Reading mutations in a minibinder for NAD(P)H-nitrite reductase

The target is NAD(P)H-nitrite reductase from Halanaerobiales, or possibly one domain of it: MKNNLCPQCDNLGRDINYTTVDSLVEKEIEGKKYSVCLTENCEVVYFNNLAIYETTDLRVQVWFKEDSTEDSPICYCSKLTRKEIKQAVAKGYNTVEEIREYTTKKLTGHCLTENPLGECCHQALQEEIAKQQ

The starting binder has 78 residues: LSLFERVTMGLSDYQLENIYNSIEHRIEAEGGLSEAQIRAVVKELVLEFFYDASDEEVQILADEFYPRVMERMRRKNQ

The predicted pose of the binder on its target:
Amino acid sequence: MKNNLCPQCDNLGRDINYTTVDSLVEKEIEGKKYSVCLTENCEVVYFNNLAIYETTDLRVQVWFKEDSTEDSPICYCSKLTRKEIKQAVAKGYNTVEEIREYTTKKLTGHCLTENPLGECCHQALQEEIAKQQ
Amino acid sequence: LSLFERVTMGLSDYQLENIYNSIEHRIEAEGGLSEAQIRAVVKELVLEFFYDASDEEVQILADEFYPRVMERMRRKNQ
């Protein structure tokens, strides 16, 4: 029986690729099928029927969780952080393209193994820029 | 049903879009790749996404993803 509800917050999780989970959790993981908890004030990141992995179990901060700091990457493959975005916005840069040019942080196409959602950071960058303005 | 059809029917639209986006970003990041190099990128990412697939299955999937990736990238450049 499939269970996509987060065991901590009871919100519906999203399917996440095993390769992403295996790449980011700092311990051996159990089972192959995972969900990601998207709830900001919940410490659970990945879960299935066998295991739960929390923010402290990952080798990176999870940018959308409440415990992330200004040092968290927003773009993980280029290592572009919240702090760097704040600095760029303060200098008047306000698009993803401008910020990548200013910081010299470019896409590398490795989001499956480096991003906590295994996906492109473009939307996350847009949202963070908007928050800083 | 072909292998590609069976595999992609088992994916949500979100999961399938993520596969395409990841491949396309890797190709775009390298820039100036030959056809052979692009096919190698597609195969590498298919292997990463379909971690349990056999070598034969990876090749079949890569061969199906390649033209679809190229068409998607062509449309984005219009």

The site combines the target's helical residues Tyr18, Thr19 and Leu112 with loops carrying Arg14, Asn17, Lys32, Leu107 to His110, and Leu117 to Cys120. The binder meets it with its second and third helices and a loop. Nothing here has been assayed, so all structures and effects on binding are predictions. Each candidate mutates the incumbent, the best binder so far.

What happens with Y14R, when the binder's Tyr14, on helix 2, rests against target Arg14 and Glu119 and hydrogen-bonds to both? The mutation is predicted to destabilize the complex severely, and no reliable pose emerges. Arginine might suit Glu119, but target Arg14 probably repels it.

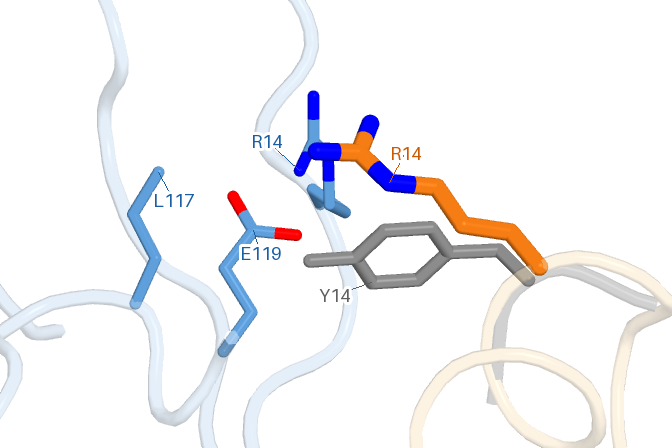
Y14R is overlaid on the earlier pose, with the old side chain gray, the new one orange, and target Arg14, Leu117 and Glu119 blue. Throughout, dashed lines are the polar contacts of just the one model drawn; only those that persist from model to model count as bonds in the text.

What if Y14R comes with E48L, on helix 3, where the backbone of Glu48 hydrogen-bonds to target Thr19? Predicted affinity is far lower, with the binder's placement uncertain. Y14R alone does as much, so this says little about leucine.

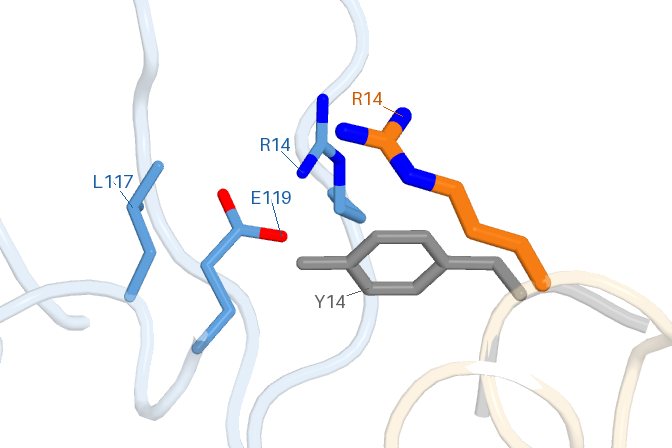
Y14R is laid onto the earlier pose near target Arg14, Leu117 and Glu119.

How do Q15R, N18A and Y51V fare? Gln15 grazes target Asp15, Asn18 hydrogen-bonds to the backbone of target Gly118 and touches Glu119, and the loop residue Tyr51 lies against target Tyr18 and Lys32. The trio is predicted to be very damaging. No dependable pose remains, and the losses cannot be separated.

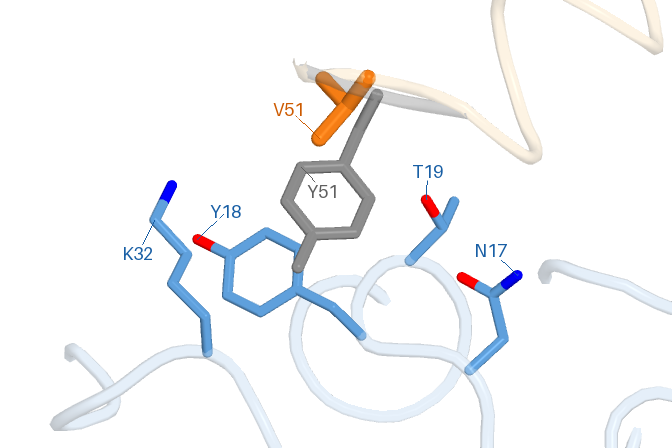
Y51V is overlaid on the earlier pose beside target Tyr18 and Lys32.

What does N18M do alone, exchanging the amide that bonds to target Gly118 for a nonpolar chain? Predicted affinity drops steeply, without a settled pose. Methionine cannot stand in for that hydrogen bond, which may be the reason.

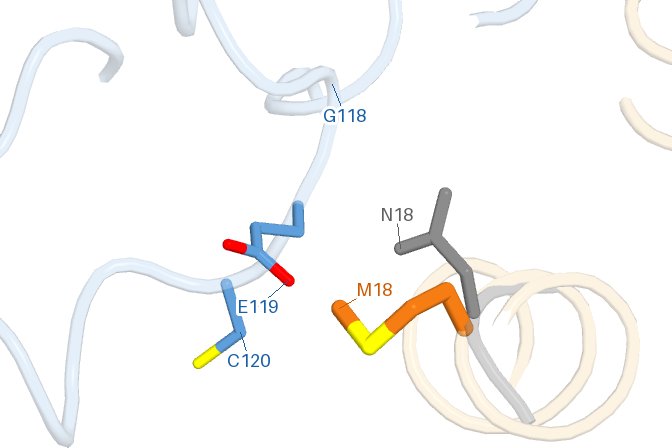
N18M is placed on the earlier pose by target Gly118, Glu119 and Cys120.

How does the site take R26Y, given that Arg26, on helix 2, touches target Gly109 and His110 and hydrogen-bonds to both, the glycine through its backbone? The change is predicted to be highly damaging, and the binding geometry is unresolved. A rigid ring probably cannot reproduce the reach of arginine's hydrogen-bond donors.

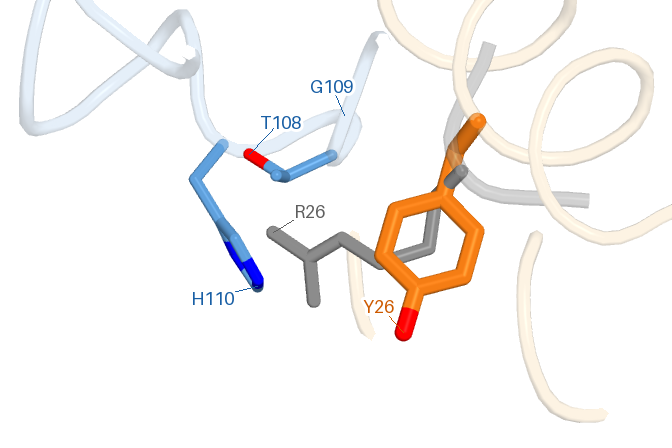
R26Y appears with target Thr108, Gly109 and His110.

And N18S, which offers target Gly118 and Glu119 a smaller polar group than asparagine? It is predicted to destabilize the complex greatly, leaving no trustworthy pose. Serine may be too short, so the position seems to need length as well as polarity.

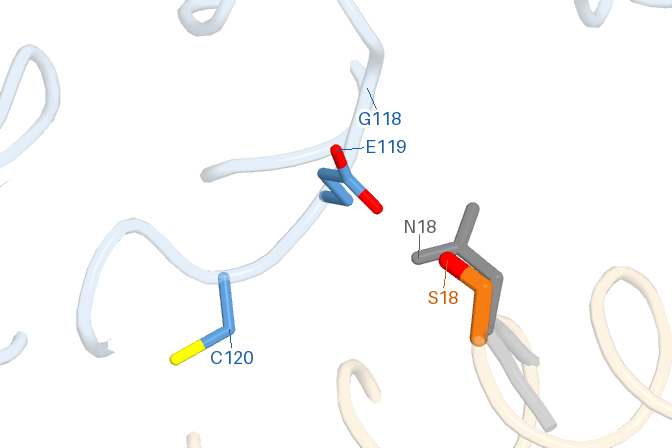
N18S is overlaid on the earlier pose near target Gly118 and Glu119.

What follows from Y51H, which shrinks the ring lying against target Tyr18 and Lys32? Predicted affinity is higher, and this candidate becomes the incumbent. His51 keeps the contact with Tyr18, while the binder's Asp52 gains a salt bridge to Lys32. The smaller ring may leave the lysine freer to pair with that carboxylate.

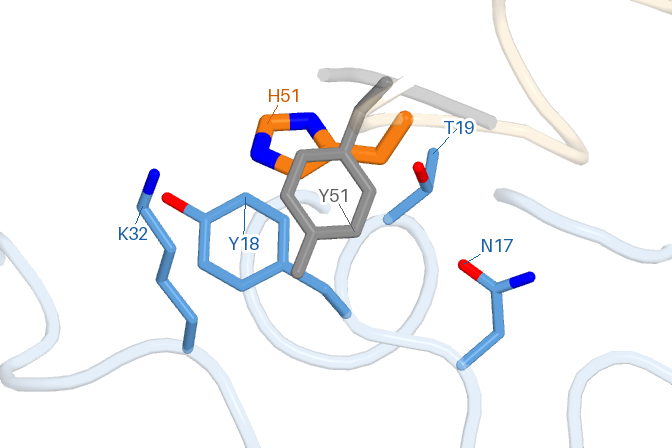
Y51H is shown among target Asn17, Tyr18, Thr19 and Lys32.

What about Y14H with D52T, when Tyr14 now touches and hydrogen-bonds to target Glu119, and Asp52 pairs with target Lys32? The pair is predicted to be severely damaging, and no clear pose results. Threonine lacks the charge for a salt bridge, and histidine may fall short of Glu119.

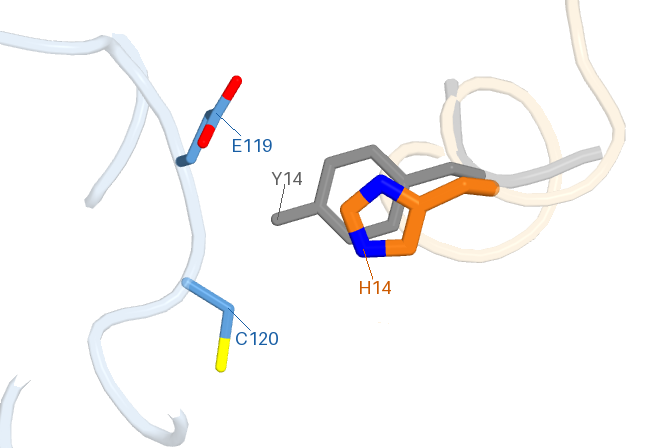
Y14H is set on the earlier pose beside target Glu119 and Cys120.

Where do Y14A, E48D and F49A lead? Tyr14 bonds to target Glu119 and Glu48 to target Thr19, while Phe49 leans on target Leu112 and uses its backbone to bond to target Asn17. Predicted affinity is much lower, with no reliable placement. Stripping away both aromatic rings plausibly costs too much packing.

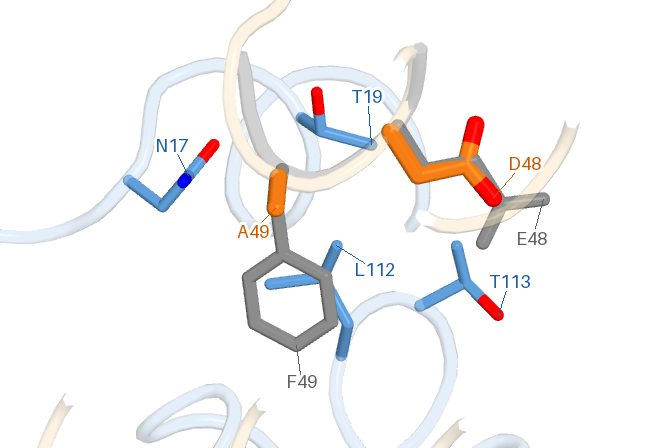
F49A and E48D are overlaid on the earlier pose near target Asn17, Thr19 and Leu112.

What if Y14R, R26W and F49W put large residues where the incumbent meets target Glu119, Gly109 and His110, and Asn17 and Leu112, respectively? Predicted affinity is lower. The binder shifts, and its Arg14 forms a salt bridge with Glu119 but sits against the like-charged target Arg14. Trp26 covers target Thr108 to His110 and Trp49 touches Leu112, both without the former hydrogen bonds. The binder's His25 and Glu44 gain contacts with target His122 and His110, but its loop lets go of target Tyr18 and Lys32. The new contacts apparently do not repay the lost ones.

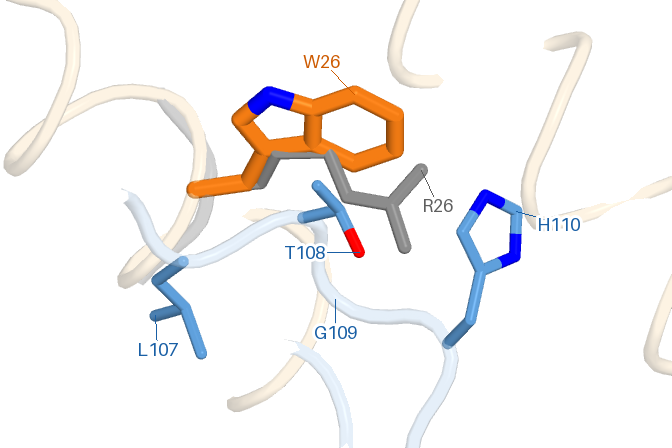
R26W is shown by target Thr108, Gly109 and His110, with the old binder laid onto the new pose.

How do R26V, E48D and D52E work out, replacing the partners of target Gly109 and His110, Thr19, and Lys32? Together they are predicted to destabilize the complex strongly, and the pose is uncertain. Both acidic swaps preserve charge, making the lost arginine a likely but unproven cause.

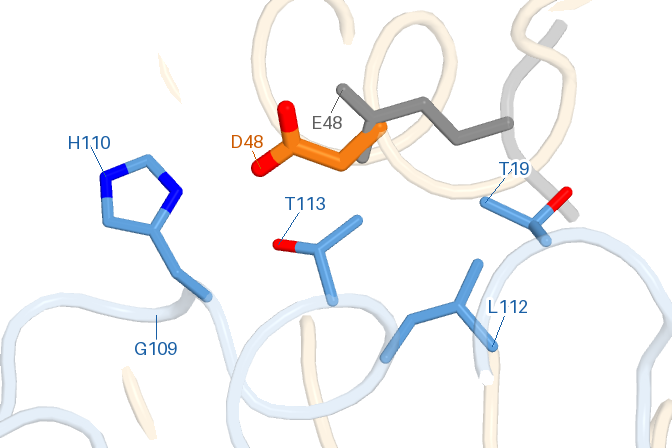
E48D appears with target Thr19, His110, Leu112 and Thr113.

What comes of S22N with L47G, where Ser22 only brushes target Gly109 and Leu47 has no consistent target contact? The pair is predicted to stabilize the complex, and both join His51 in the incumbent. Asn22 hydrogen-bonds to the backbones of target Leu112 and Gly118, while Gly47 makes no lasting contact. The longer amide seems the likelier contributor, though neither mutation is tested alone.

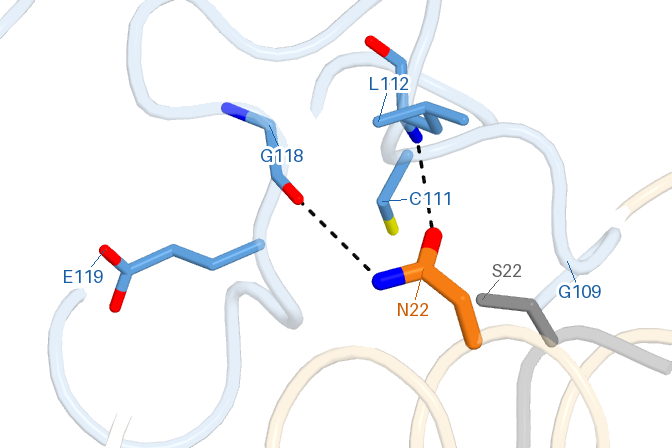
S22N is drawn with target Gly109, Leu112 and Gly118.

What is the effect of N18Y, E48D and D52V, at the links to target Gly118, Thr19 and Lys32? Predicted affinity falls sharply, and the binder has no convincing placement. Tyrosine may crowd the space that suits asparagine, and valine cannot form a salt bridge.

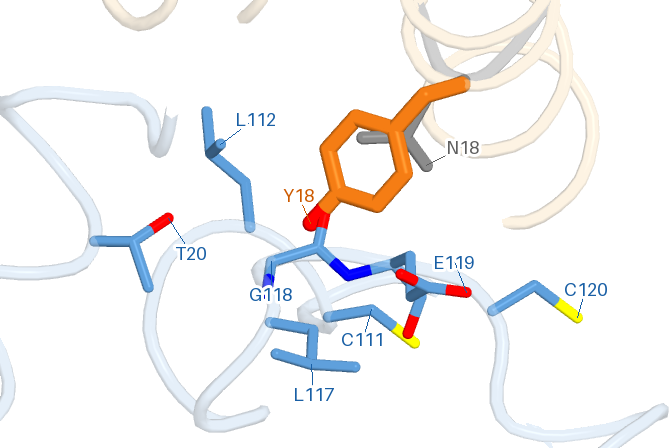
N18Y is laid onto the earlier pose near target Leu112, Gly118 and Glu119.

How does helix 2 respond to H25L, R26H and A29T? His25 contacts target Leu107 and Cys120, Arg26 target Gly109 and His110, and Ala29 target Thr108. The set is predicted to be very damaging. Leu25 now touches Gly109 and Cys120, Thr29 meets Leu107, and His26 keeps the backbone bond to Gly109 but loses arginine's packing. That bond alone appears insufficient, though all three changes may contribute.

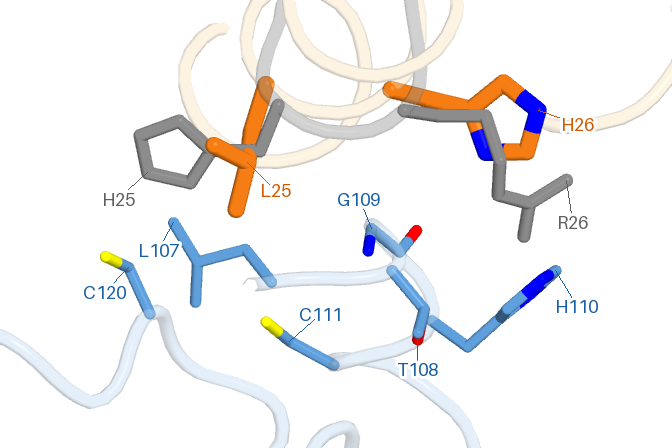
H25L and R26H are shown with target Leu107, Gly109, His110 and Cys120.

What about H25E, F49T and H51G, replacing the rings on target Leu107 and Cys120, Leu112, and Tyr18? Predicted affinity is far lower, and no firm pose is found. Lost ring packing and a charge beside nonpolar Leu107 are both plausible causes.

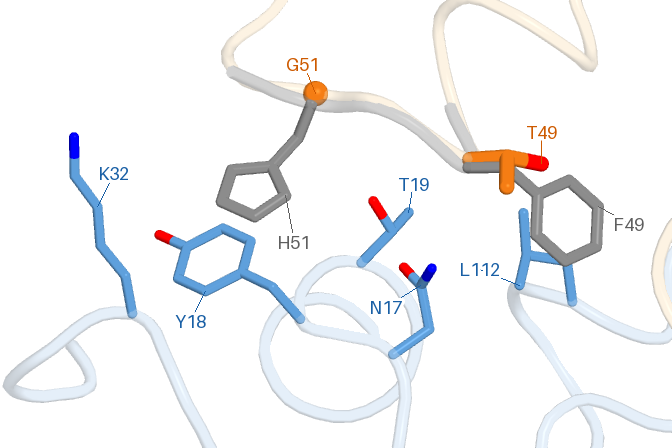
F49T and H51G are overlaid on the earlier pose by target Asn17, Tyr18 and Leu112.

What do R26E, F49K and D52E bring, where the old side chains meet target Gly109 and His110, Leu112, and Lys32? A large destabilization is predicted, with the pose left in doubt. Glutamate lacks arginine's donors, and lysine probably suits Leu112 less well than a ring does.

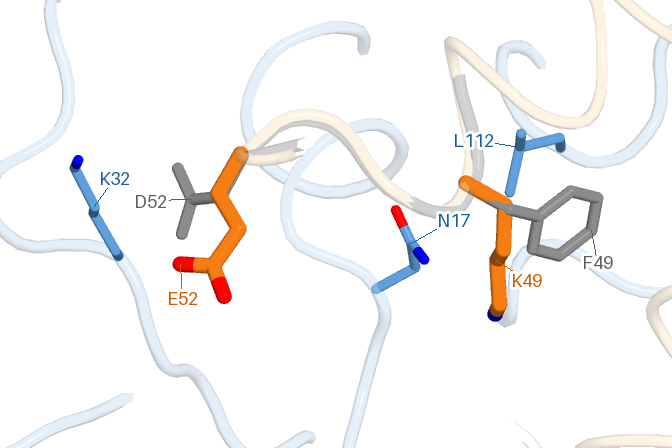
D52E and F49K are placed on the earlier pose near target Asn17, Lys32 and Leu112.

And R26P with D52L, again at the contacts with target Gly109, His110 and Lys32? These are predicted to be severely damaging, and no credible pose emerges. Proline may distort helix 2, while leucine gives up the charge pairing.

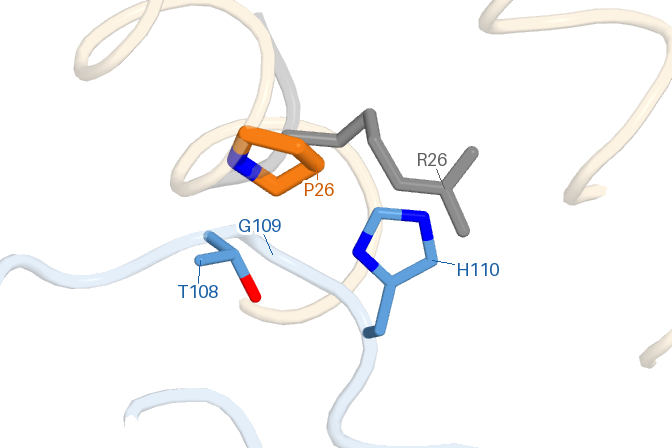
R26P is overlaid on the earlier pose beside target Thr108, Gly109 and His110.

How do H25F, E48L and F49Y fare, when His25 touches target Leu107 and Cys120, Glu48 bonds to target Thr19, and Phe49 engages target Asn17 and Leu112? The combination is predicted to be advantageous, and all three enter the incumbent. Phe25 keeps the same neighbors. Leu48 and Tyr49 retain the earlier contacts, including the backbone hydrogen bonds, and add packing against Thr19 and Asn17, respectively. Fuller packing probably helps, but no single mutation can claim the gain.

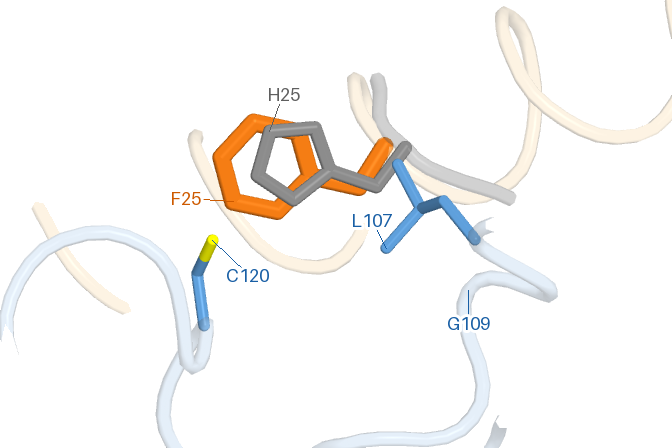
H25F appears with target Leu107, Gly109 and Cys120.

What does R26L do, making the residue that touches target Gly109 and His110 nonpolar? Predicted affinity is much lower. Leu26 still touches both, but the hydrogen bond to the Gly109 backbone is gone, and packing on target Glu119 passes from the binder's Asn18 to Tyr14. Contact alone apparently cannot replace arginine's polar end.

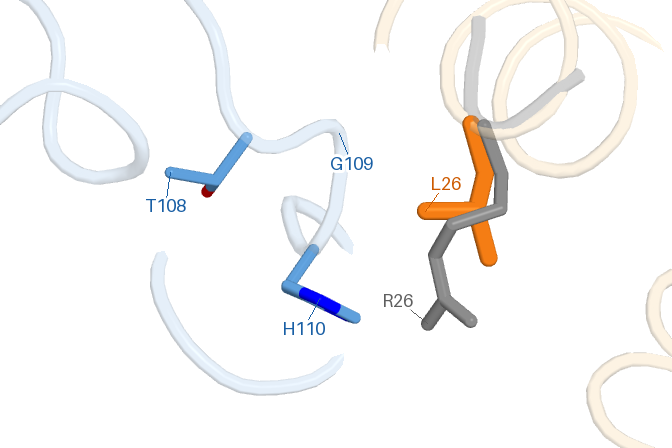
R26L is drawn with target Thr108, Gly109 and His110.

The best design overall carries S22N, H25F, L47G, E48L, F49Y and Y51H, and its predicted affinity is far higher than that of the start: LSLFERVTMGLSDYQLENIYNNIEFRIEAEGGLSEAQIRAVVKELVGLYFHDASDEEVQILADEFYPRVMERMRRKNQ

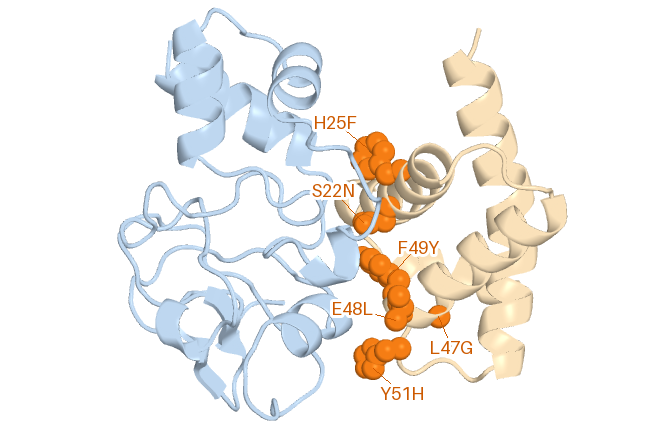
The final complex shows the target in pale blue and the binder in pale orange, with side chains that differ from the start as orange spheres.

The predictions favor a binder whose helix 2 hydrogen-bonds to the target's backbone: Asn18 to Gly118, Asn22 to Leu112 and Gly118, and Arg26 to Gly109, with the arginine also lying against target His110. They prefer neutral Tyr14 beside the opposite charges of target Arg14 and Glu119. In the binder's loop, they favor the compact His51 on target Tyr18, with Asp52 pairing with target Lys32.

Packing surrounds these polar anchors, although its support comes only from combined mutations. The favored design has a ring at 25 against target Leu107 and Cys120, a small Ala29 on target Thr108, Leu48 on target Thr19, and Tyr49 across target Asn17 and Leu112. The predictions argue against replacing the binder's Tyr14, Asn18 or Arg26 and, less directly, against removing the rings at 25, 49 and 51 or altering Asp52.